Student: The target is an aminoglycoside phosphotransferase from Actinomycetes, possibly one domain of it: MNSESIKRWLDAVGVPGEVVSVGSETDNAWCLLRTEDEGQDGEVAWEVFWREQGNRYDWARFTNEQVACHYLFGRLAWAQVARGAVGVLP

The starting binder is an antibody Fv: VH: QVQLVQSGAEVKKPGASVKVSCKASGFTFTRYYMHWVRQAPGQRLEWMGWINPRDGETIYDAKFQGRVTITRDTSASTAYMELSSLRSEDTAVYYCARQSNSTNFDTVWGQGTLVTVSS VL: DIVMTQSPDSLAVSLGERATINCKSSQSVYHKSSGKNLLAWYQQKPGQPPKLLIYWASKRESGVPDRFSGSGSGTDFTLTISSLQAEDVAVYYCKQDYGDYTFGGGTKVEIK

A model of the two together, with the target as the first chain:
Amino acid sequence: MNSESIKRWLDAVGVPGEVVSVGSETDNAWCLLRTEDEGQDGEVAWEVFWREQGNRYDWARFTNEQVACHYLFGRLAWAQVARGAVGVLP
Amino acid sequence: QVQLVQSGAEVKKPGASVKVSCKASGFTFTRYYMHWVRQAPGQRLEWMGWINPRDGETIYDAKFQGRVTITRDTSASTAYMELSSLRSEDTAVYYCARQSNSTNFDTVWGQGTLVTVSS
Amino acid sequence: DIVMTQSPDSLAVSLGERATINCKSSQSVYHKSSGKNLLAWYQQKPGQPPKLLIYWASKRESGVPDRFSGSGSGTDFTLTISSLQAEDVAVYYCKQDYGDYTFGGGTKVEIK
Repeated sequence: MNSESIKRWLDAVGVPGEVVSVGSETDNAWCLLRTEDEGQDGEVAWEVFWREQGNRYDWARFTNEQVACHYLFGRLAWAQVARGAVGVLP
Repeated sequence: QVQLVQSGAEVKKPGASVKVSCKASGFTFTRYYMHWVRQAPGQRLEWMGWINPRDGETIYDAKFQGRVTITRDTSASTAYMELSSLRSEDTAVYYCARQSNSTNFDTVWGQGTLVTVSS
Repeated sequence: DIVMTQSPDSLAVSLGERATINCKSSQSVYHKSSGKNLLAWYQQKPGQPPKLLIYWASKRESGVPDRFSGSGSGTDFTLTISSLQAEDVAVYYCKQDYGDYTFGGGTKVEIK
């Protein structure tokens, strides 16, 4: 699972595509971003957060793409399990 | 050392424009929203807008919509605020500030830039 | 817009005594999904930018002395300086981040 495939896997567990934004920031969405550090030799980070009215919630930074993707998937898939949407039709 | 360094004081006539720069150092410029806030003499702080340096997205306060333009140059780690059609009531100290990703409040501030608009 | 109203406009307090500053928002600034009151207190000394003291109504920013504390929720908030020091002479602002970004009118704290 990587940033190119994560939305397909989230769709499989009933997470609507519009609440997830990969590669760009959108209000009222979980954002997954790749950021290169400037002036520090181009270190790459993967950032995950919920964005609402220009505020970032549960902001997390990872150095590995697949770790970031599994973190986001785990949060959203667990939310689907907790509300009873996974394992039965939503 | 995390810091924001702003351009120097400006004196302008009514109807002119001003562009204030804010150079970031000690942190990844594209990771943090940059706010612009002004303070007229003896008055409260007034939020003008913010920019996401990563993609250039901006949000402006309605009071400044149409007169303010916030931009950035990522290769220079610098944000800019331009205010046009200046009036005497635009005389203020203009601040840039970095939004915390942990709390969303502004934790790093520039030193401020005095803009004086006089006829 | 969420209007932030501070009281008093100015306050004179003897060294070592308690200073109490109030801030009231026109709407609740409690963000339910995060469980945070989206309110901060800033200190501003003449010729300086604001400095963050308190965030989420009651959490002290790193490096801020223990004599500063914040309390309140929803619409009513208080900043307390438990034992006023000479270096605490400043204007104090509350700020909300819930709907937009608005500051209170400020409270000037002076030595009595």

Where do they meet?

Tutor: At a patch of target strands and loops, with acidic Glu25, Asp37 and Glu47 and a stretch from Arg51 to Trp59. Antibody residues carry HC or LC for heavy or light chain, unlabelled residues are the target's, and numbering is sequential along each chain. All structures and outcomes here are computed, and would need experiments to confirm them.

Student: What happens with HC Thr30 to Ser plus HC Asn101 to Tyr?

Tutor: The design ranks far worse than the start, our baseline. HC Asn101 originally hydrogen-bonds to Arg56 and rests against Trp59, while HC Thr30 has no stable contact. A bulky ring may not fit there, but the new complex cannot be placed reliably, and neither change is isolated.

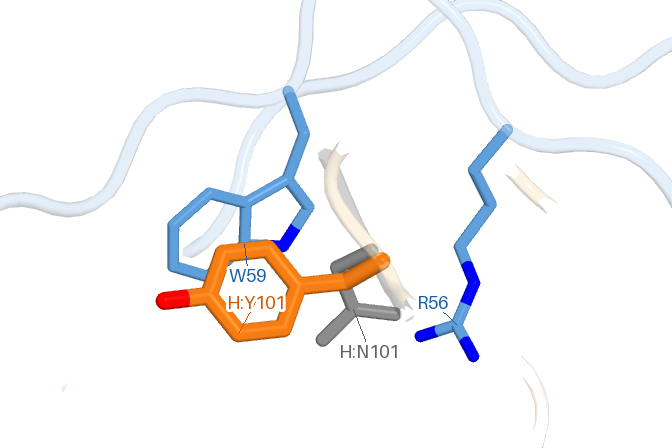
HC Asn101 to Tyr beside Arg56 and Trp59, with the old side chain gray, the new one orange and target residues blue. Throughout, dashed lines are the polar contacts of just the one model drawn; the description keeps to bonds found in a majority of the models.

Student: And HC Gly26 to Trp with HC Arg54 to Thr?

Tutor: Computed binding goes down sharply. In the baseline, HC Arg54 hydrogen-bonds to the Gly23 backbone and lies against Leu33, whereas HC Gly26 makes no lasting contact. Threonine lacks arginine's reach and tryptophan could distort its loop, but there is no trustworthy structure to decide between them.

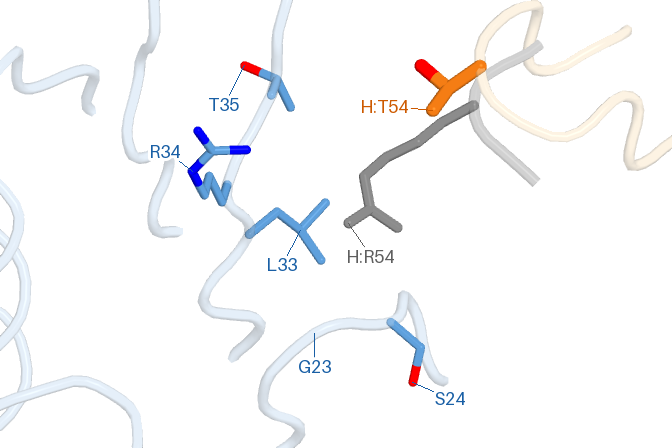
HC Arg54 to Thr, with Gly23 and Leu33.

Student: What about HC Thr28 to His?

Tutor: It ranks worse. Threonine only grazes Glu36, Asp37 and Glu38. Histidine settles against Asp37, and HC Arg54 gains a salt bridge to Glu25, so the contacts do not explain the decline.

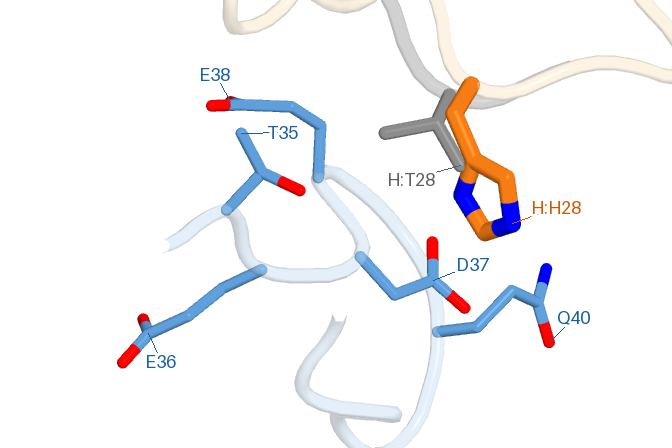
HC Thr28 to His near Glu36, Asp37 and Glu38.

Student: How does HC Phe27 to Tyr with HC Arg31 to Asn fare?

Tutor: The calculation strongly disfavors it and finds no dependable arrangement. HC Phe27 has no regular contact, but HC Arg31 forms salt bridges with Asp37 and Glu47, which neutral asparagine cannot do. That is a tempting explanation, though a paired change cannot establish it.

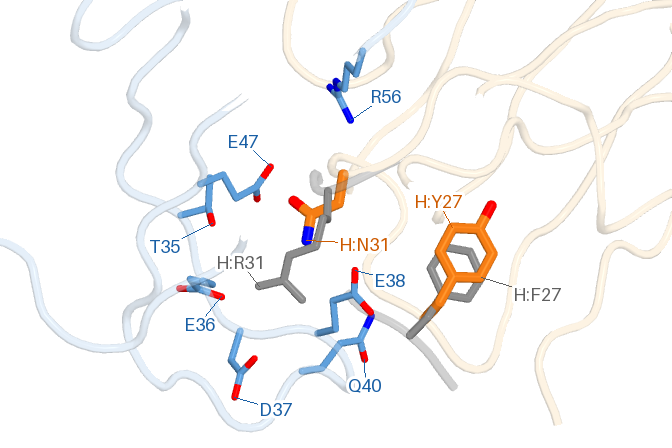
HC Arg31 to Asn and HC Phe27 to Tyr, with Asp37, Glu47 and Arg56.

Student: And HC Arg54 to Gln alone?

Tutor: That ranks far worse, leaving the binding geometry uncertain. Here the position itself clearly matters. Glutamine can donate hydrogen bonds, but it is shorter and uncharged, so it may replace arginine poorly beside Gly23 and Leu33.

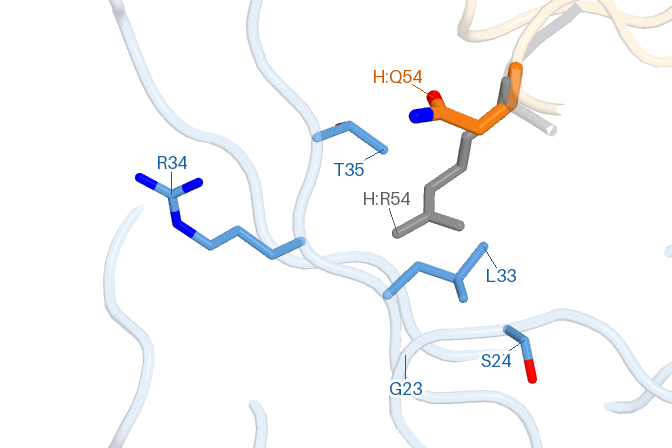
HC Arg54 to Gln beside Gly23, Ser24 and Leu33.

Student: Suppose HC Arg31 to Asn comes with LC His31 to Tyr?

Tutor: Computed binding drops steeply. Besides removing the arginine's salt bridges, this replaces a histidine that hydrogen-bonds to Glu52 and sits against Glu52 and Tyr57. No reliable complex emerges, and either change could be responsible.

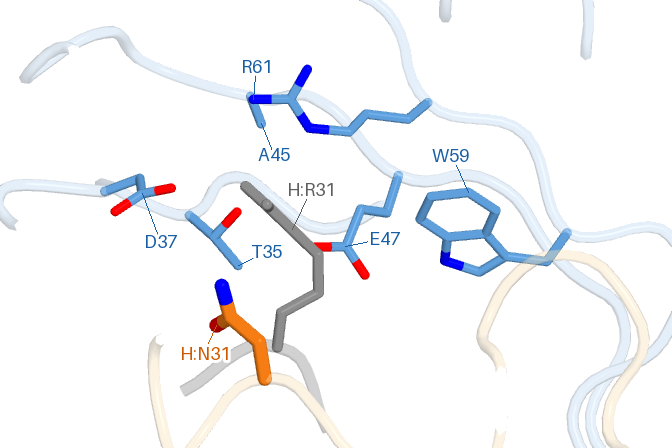
HC Arg31 to Asn among Asp37, Glu47, Trp59 and Arg61.

Student: What does LC Leu38 to Met do?

Tutor: It ranks better and becomes the baseline. Leucine only brushes Asn55 and Tyr57, while methionine packs against Tyr57, plausibly because its flexible, unbranched chain reaches the ring more easily. Asn55 also gains hydrogen bonds from HC Asn104 and the backbones of LC Tyr98 and LC Gly99, although some heavy-chain packing on Gly54, Arg56 and Trp59 is lost.

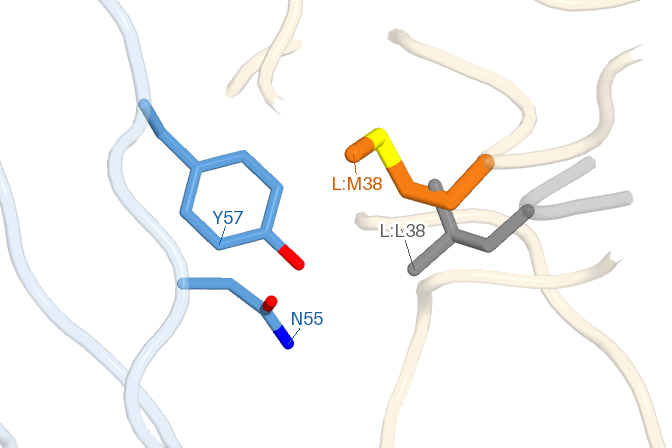
LC Leu38 to Met, with Asn55 and Tyr57.

Student: How about HC Asn104 to Asp with LC Tyr101 to Thr?

Tutor: This pair is heavily disfavored. Both original residues touch and hydrogen-bond to Asn55, and HC Asn104 also bonds to the Arg56 backbone. Aspartate hardly reaches Arg56, and threonine has no stable contact. The bonds from HC Tyr33 to Arg51 and LC Gly99 to Asn55 disappear too. The cost probably reflects a looser hold around Asn55.

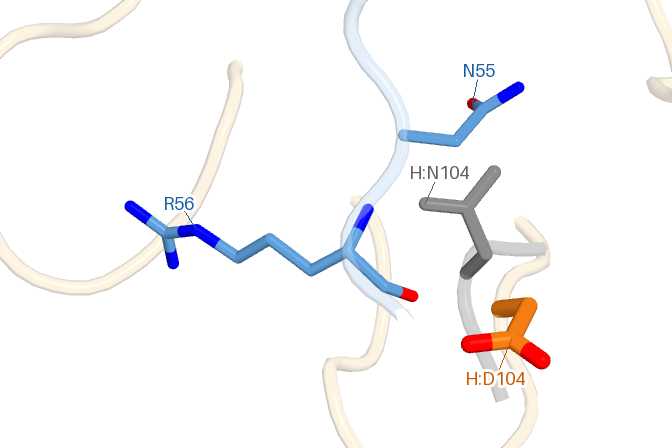
HC Asn104 to Asp beside Asn55 and Arg56.

Student: And HC Arg54 to Ser?

Tutor: Computed binding goes down. The hydrogen bond to the Gly23 backbone vanishes and serine makes nothing in its place, presumably because it is too short to span the gap.

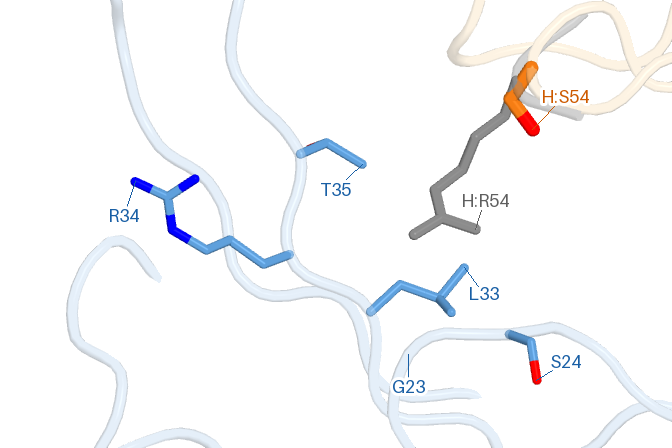
HC Arg54 to Ser near Gly23 and Leu33.

Student: What comes of LC Lys59 to Asn plus LC Tyr101 to Arg?

Tutor: The calculation favors it, and both changes join the baseline. LC position 59 has no steady contact either way. LC Arg101 trades tyrosine's contacts with Asn55 for a hydrogen bond to the Gly54 backbone, a natural partner for a long donor. HC Trp50 gains a bond to that backbone and packing on Arg51, and HC Gln99 bonds to Asn55, while some other contacts with Asn55 and Thr35 go. The arginine looks the likelier contributor, but is not tested alone.

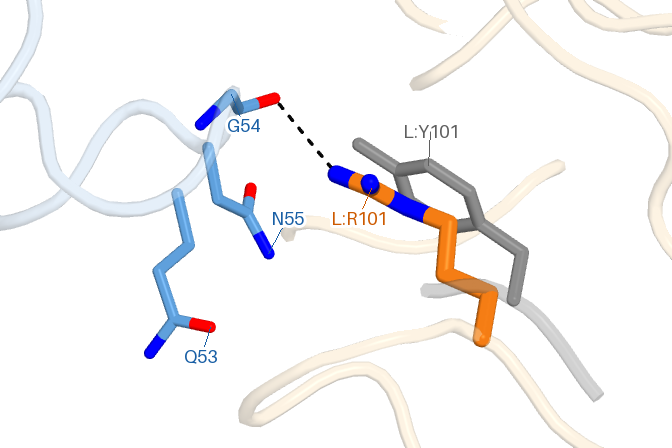
LC Tyr101 to Arg, with Gln53, Gly54 and Asn55.

Student: What about HC Arg31 to Glu with LC Gly99 to Ala?

Tutor: It ranks about the same, so the baseline stays. HC Arg31 pairs with Asp37, Glu38 and Glu47 but sits near positive Arg61. Glutamate reverses the compromise, pairing with Arg61 while sitting near negative Glu47. It also touches Thr35 and keeps the backbone hydrogen bond to Arg56. This mixed patch seems to accept either charge. LC position 99 only skims Gln53 in both designs.

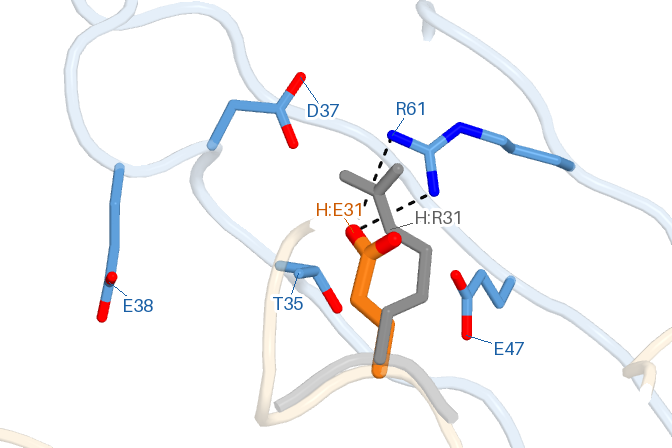
HC Arg31 to Glu among Asp37, Glu38, Glu47 and Arg61.

Student: And HC Arg31 to Asn with LC Met38 back to Leu?

Tutor: Computed binding is essentially unchanged, and neither change is kept. Asparagine replaces the salt bridges with hydrogen bonds to Glu38 and the Glu36 backbone, while its own backbone still holds Arg56. Leucine now lies against Tyr57, as methionine does. The salt bridges therefore look dispensable here, and the earlier losses with HC Asn31 may reflect its partner changes or the different baseline.

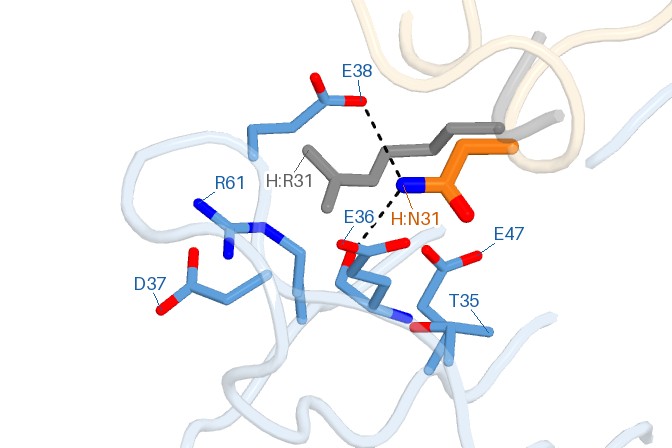
HC Arg31 to Asn near Glu36, Asp37, Glu38 and Glu47.

Student: How does HC Arg54 to Asn with LC Arg101 to Asn compare?

Tutor: It ranks far worse. HC Arg54 leans on Leu33 and LC Arg101 bonds to the Gly54 backbone, but neither asparagine keeps a stable contact. HC Trp50 and HC Gln99 also lose their recent gains. Lost reach is plausible at both positions, though their shares cannot be separated.

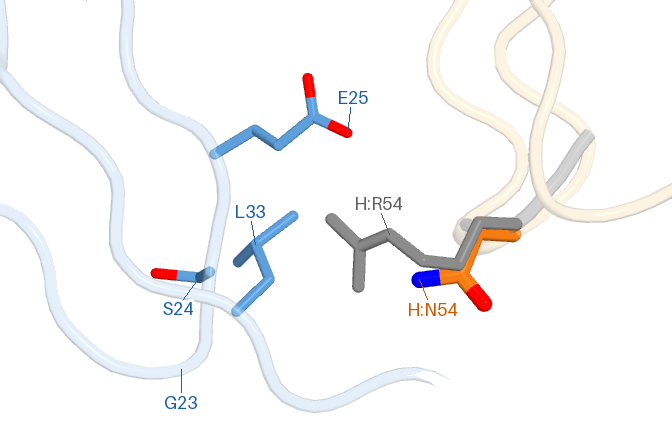
HC Arg54 to Asn, with Gly23, Glu25 and Leu33.

Student: What happens with HC Asp106 to Pro and LC Asp100 to Thr?

Tutor: Computed binding goes up, making this the baseline. Neither new residue contacts the target steadily, and of the old pair only LC Asp100 grazes Gln53. Elsewhere, HC Thr28 bonds to the Glu38 backbone, HC Tyr33 regains packing on Gly54, and HC Gln99 shifts its bond from Asn55 to the Gly54 backbone. The benefit may be indirect, through loop shape or less negative charge facing an acidic target, but the contacts do not settle it.

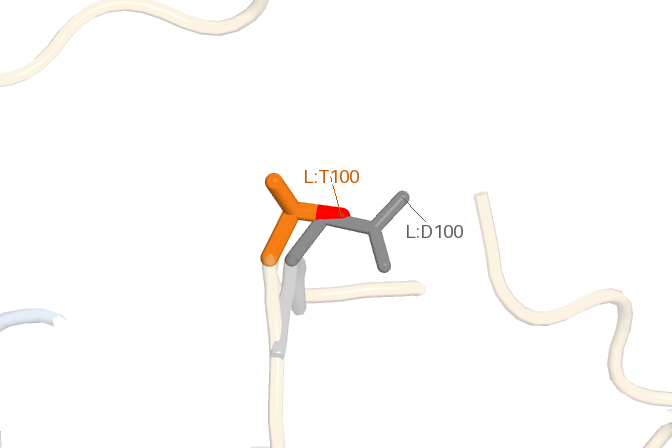
LC Asp100 to Thr, with no target residue close enough to be drawn.

Student: And HC Asn104 to Asp by itself?

Tutor: It is disfavored by the calculation. Asparagine nestles against Asn55 and Arg56 and bonds to the Arg56 backbone, whereas aspartate only brushes Arg56. Neighboring contacts with Gln53 and Gly54 also lapse. The side chains are similar in size, so the likely cause is exchanging an amide hydrogen-bond donor for a negative charge.

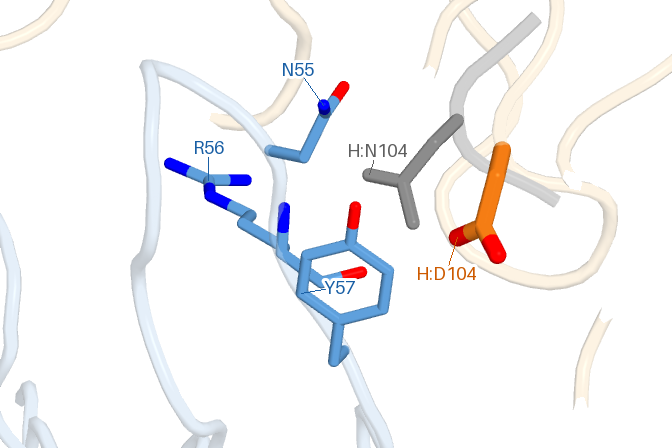
HC Asn104 to Asp beside Asn55, Arg56 and Tyr57.

Student: Which design ranks best overall?

Tutor: The one combining HC Asp106 to Pro with LC Leu38 to Met, LC Lys59 to Asn, LC Asp100 to Thr and LC Tyr101 to Arg. It ranks far better than the start, and its interface is confidently predicted. Its sequence is: VH: QVQLVQSGAEVKKPGASVKVSCKASGFTFTRYYMHWVRQAPGQRLEWMGWINPRDGETIYDAKFQGRVTITRDTSASTAYMELSSLRSEDTAVYYCARQSNSTNFPTVWGQGTLVTVSS VL: DIVMTQSPDSLAVSLGERATINCKSSQSVYHKSSGKNMLAWYQQKPGQPPKLLIYWASNRESGVPDRFSGSGSGTDFTLTISSLQAEDVAVYYCKQDYGTRTFGGGTKVEIK

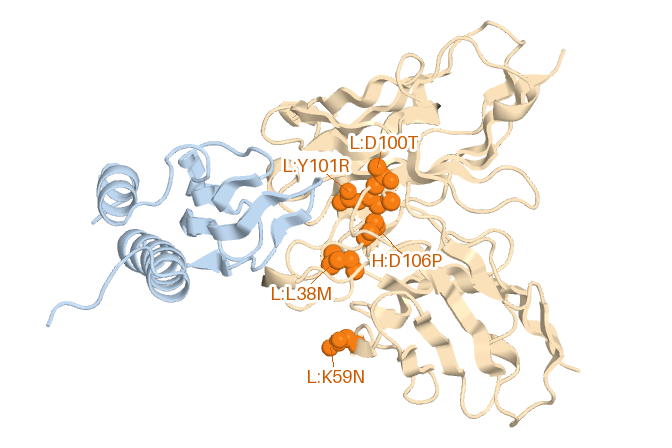
The whole final complex, with the target pale blue, the binder pale orange and side chains that differ from the start as orange spheres.

Student: So what does this target want from a binder?

Tutor: The predictions favor hydrogen-bond donors that reach the backbone from Gln53 to Arg56, especially a neutral amide at HC Asn104 and probably the long side chain of LC Arg101. They also favor arginine at HC position 54, beside Gly23 and Leu33, and hydrophobic packing on Tyr57 from LC position 38, where methionine helps initially and leucine later appears adequate.

The best model retains HC Tyr33 bonding to Glu25, Arg51 and Arg56, HC Trp50 against Gly54, and HC Glu57 paired with Arg51, though none is varied. HC Asn101 and LC His31 are worth keeping, since tyrosine at either accompanies large predicted losses in paired changes. HC position 31 can tolerate different polar side chains, and replacing HC Asp106 and LC Asp100 together is favored. The predictions argue against shortening HC Arg54, putting aspartate at HC position 104, or placing histidine at HC position 28.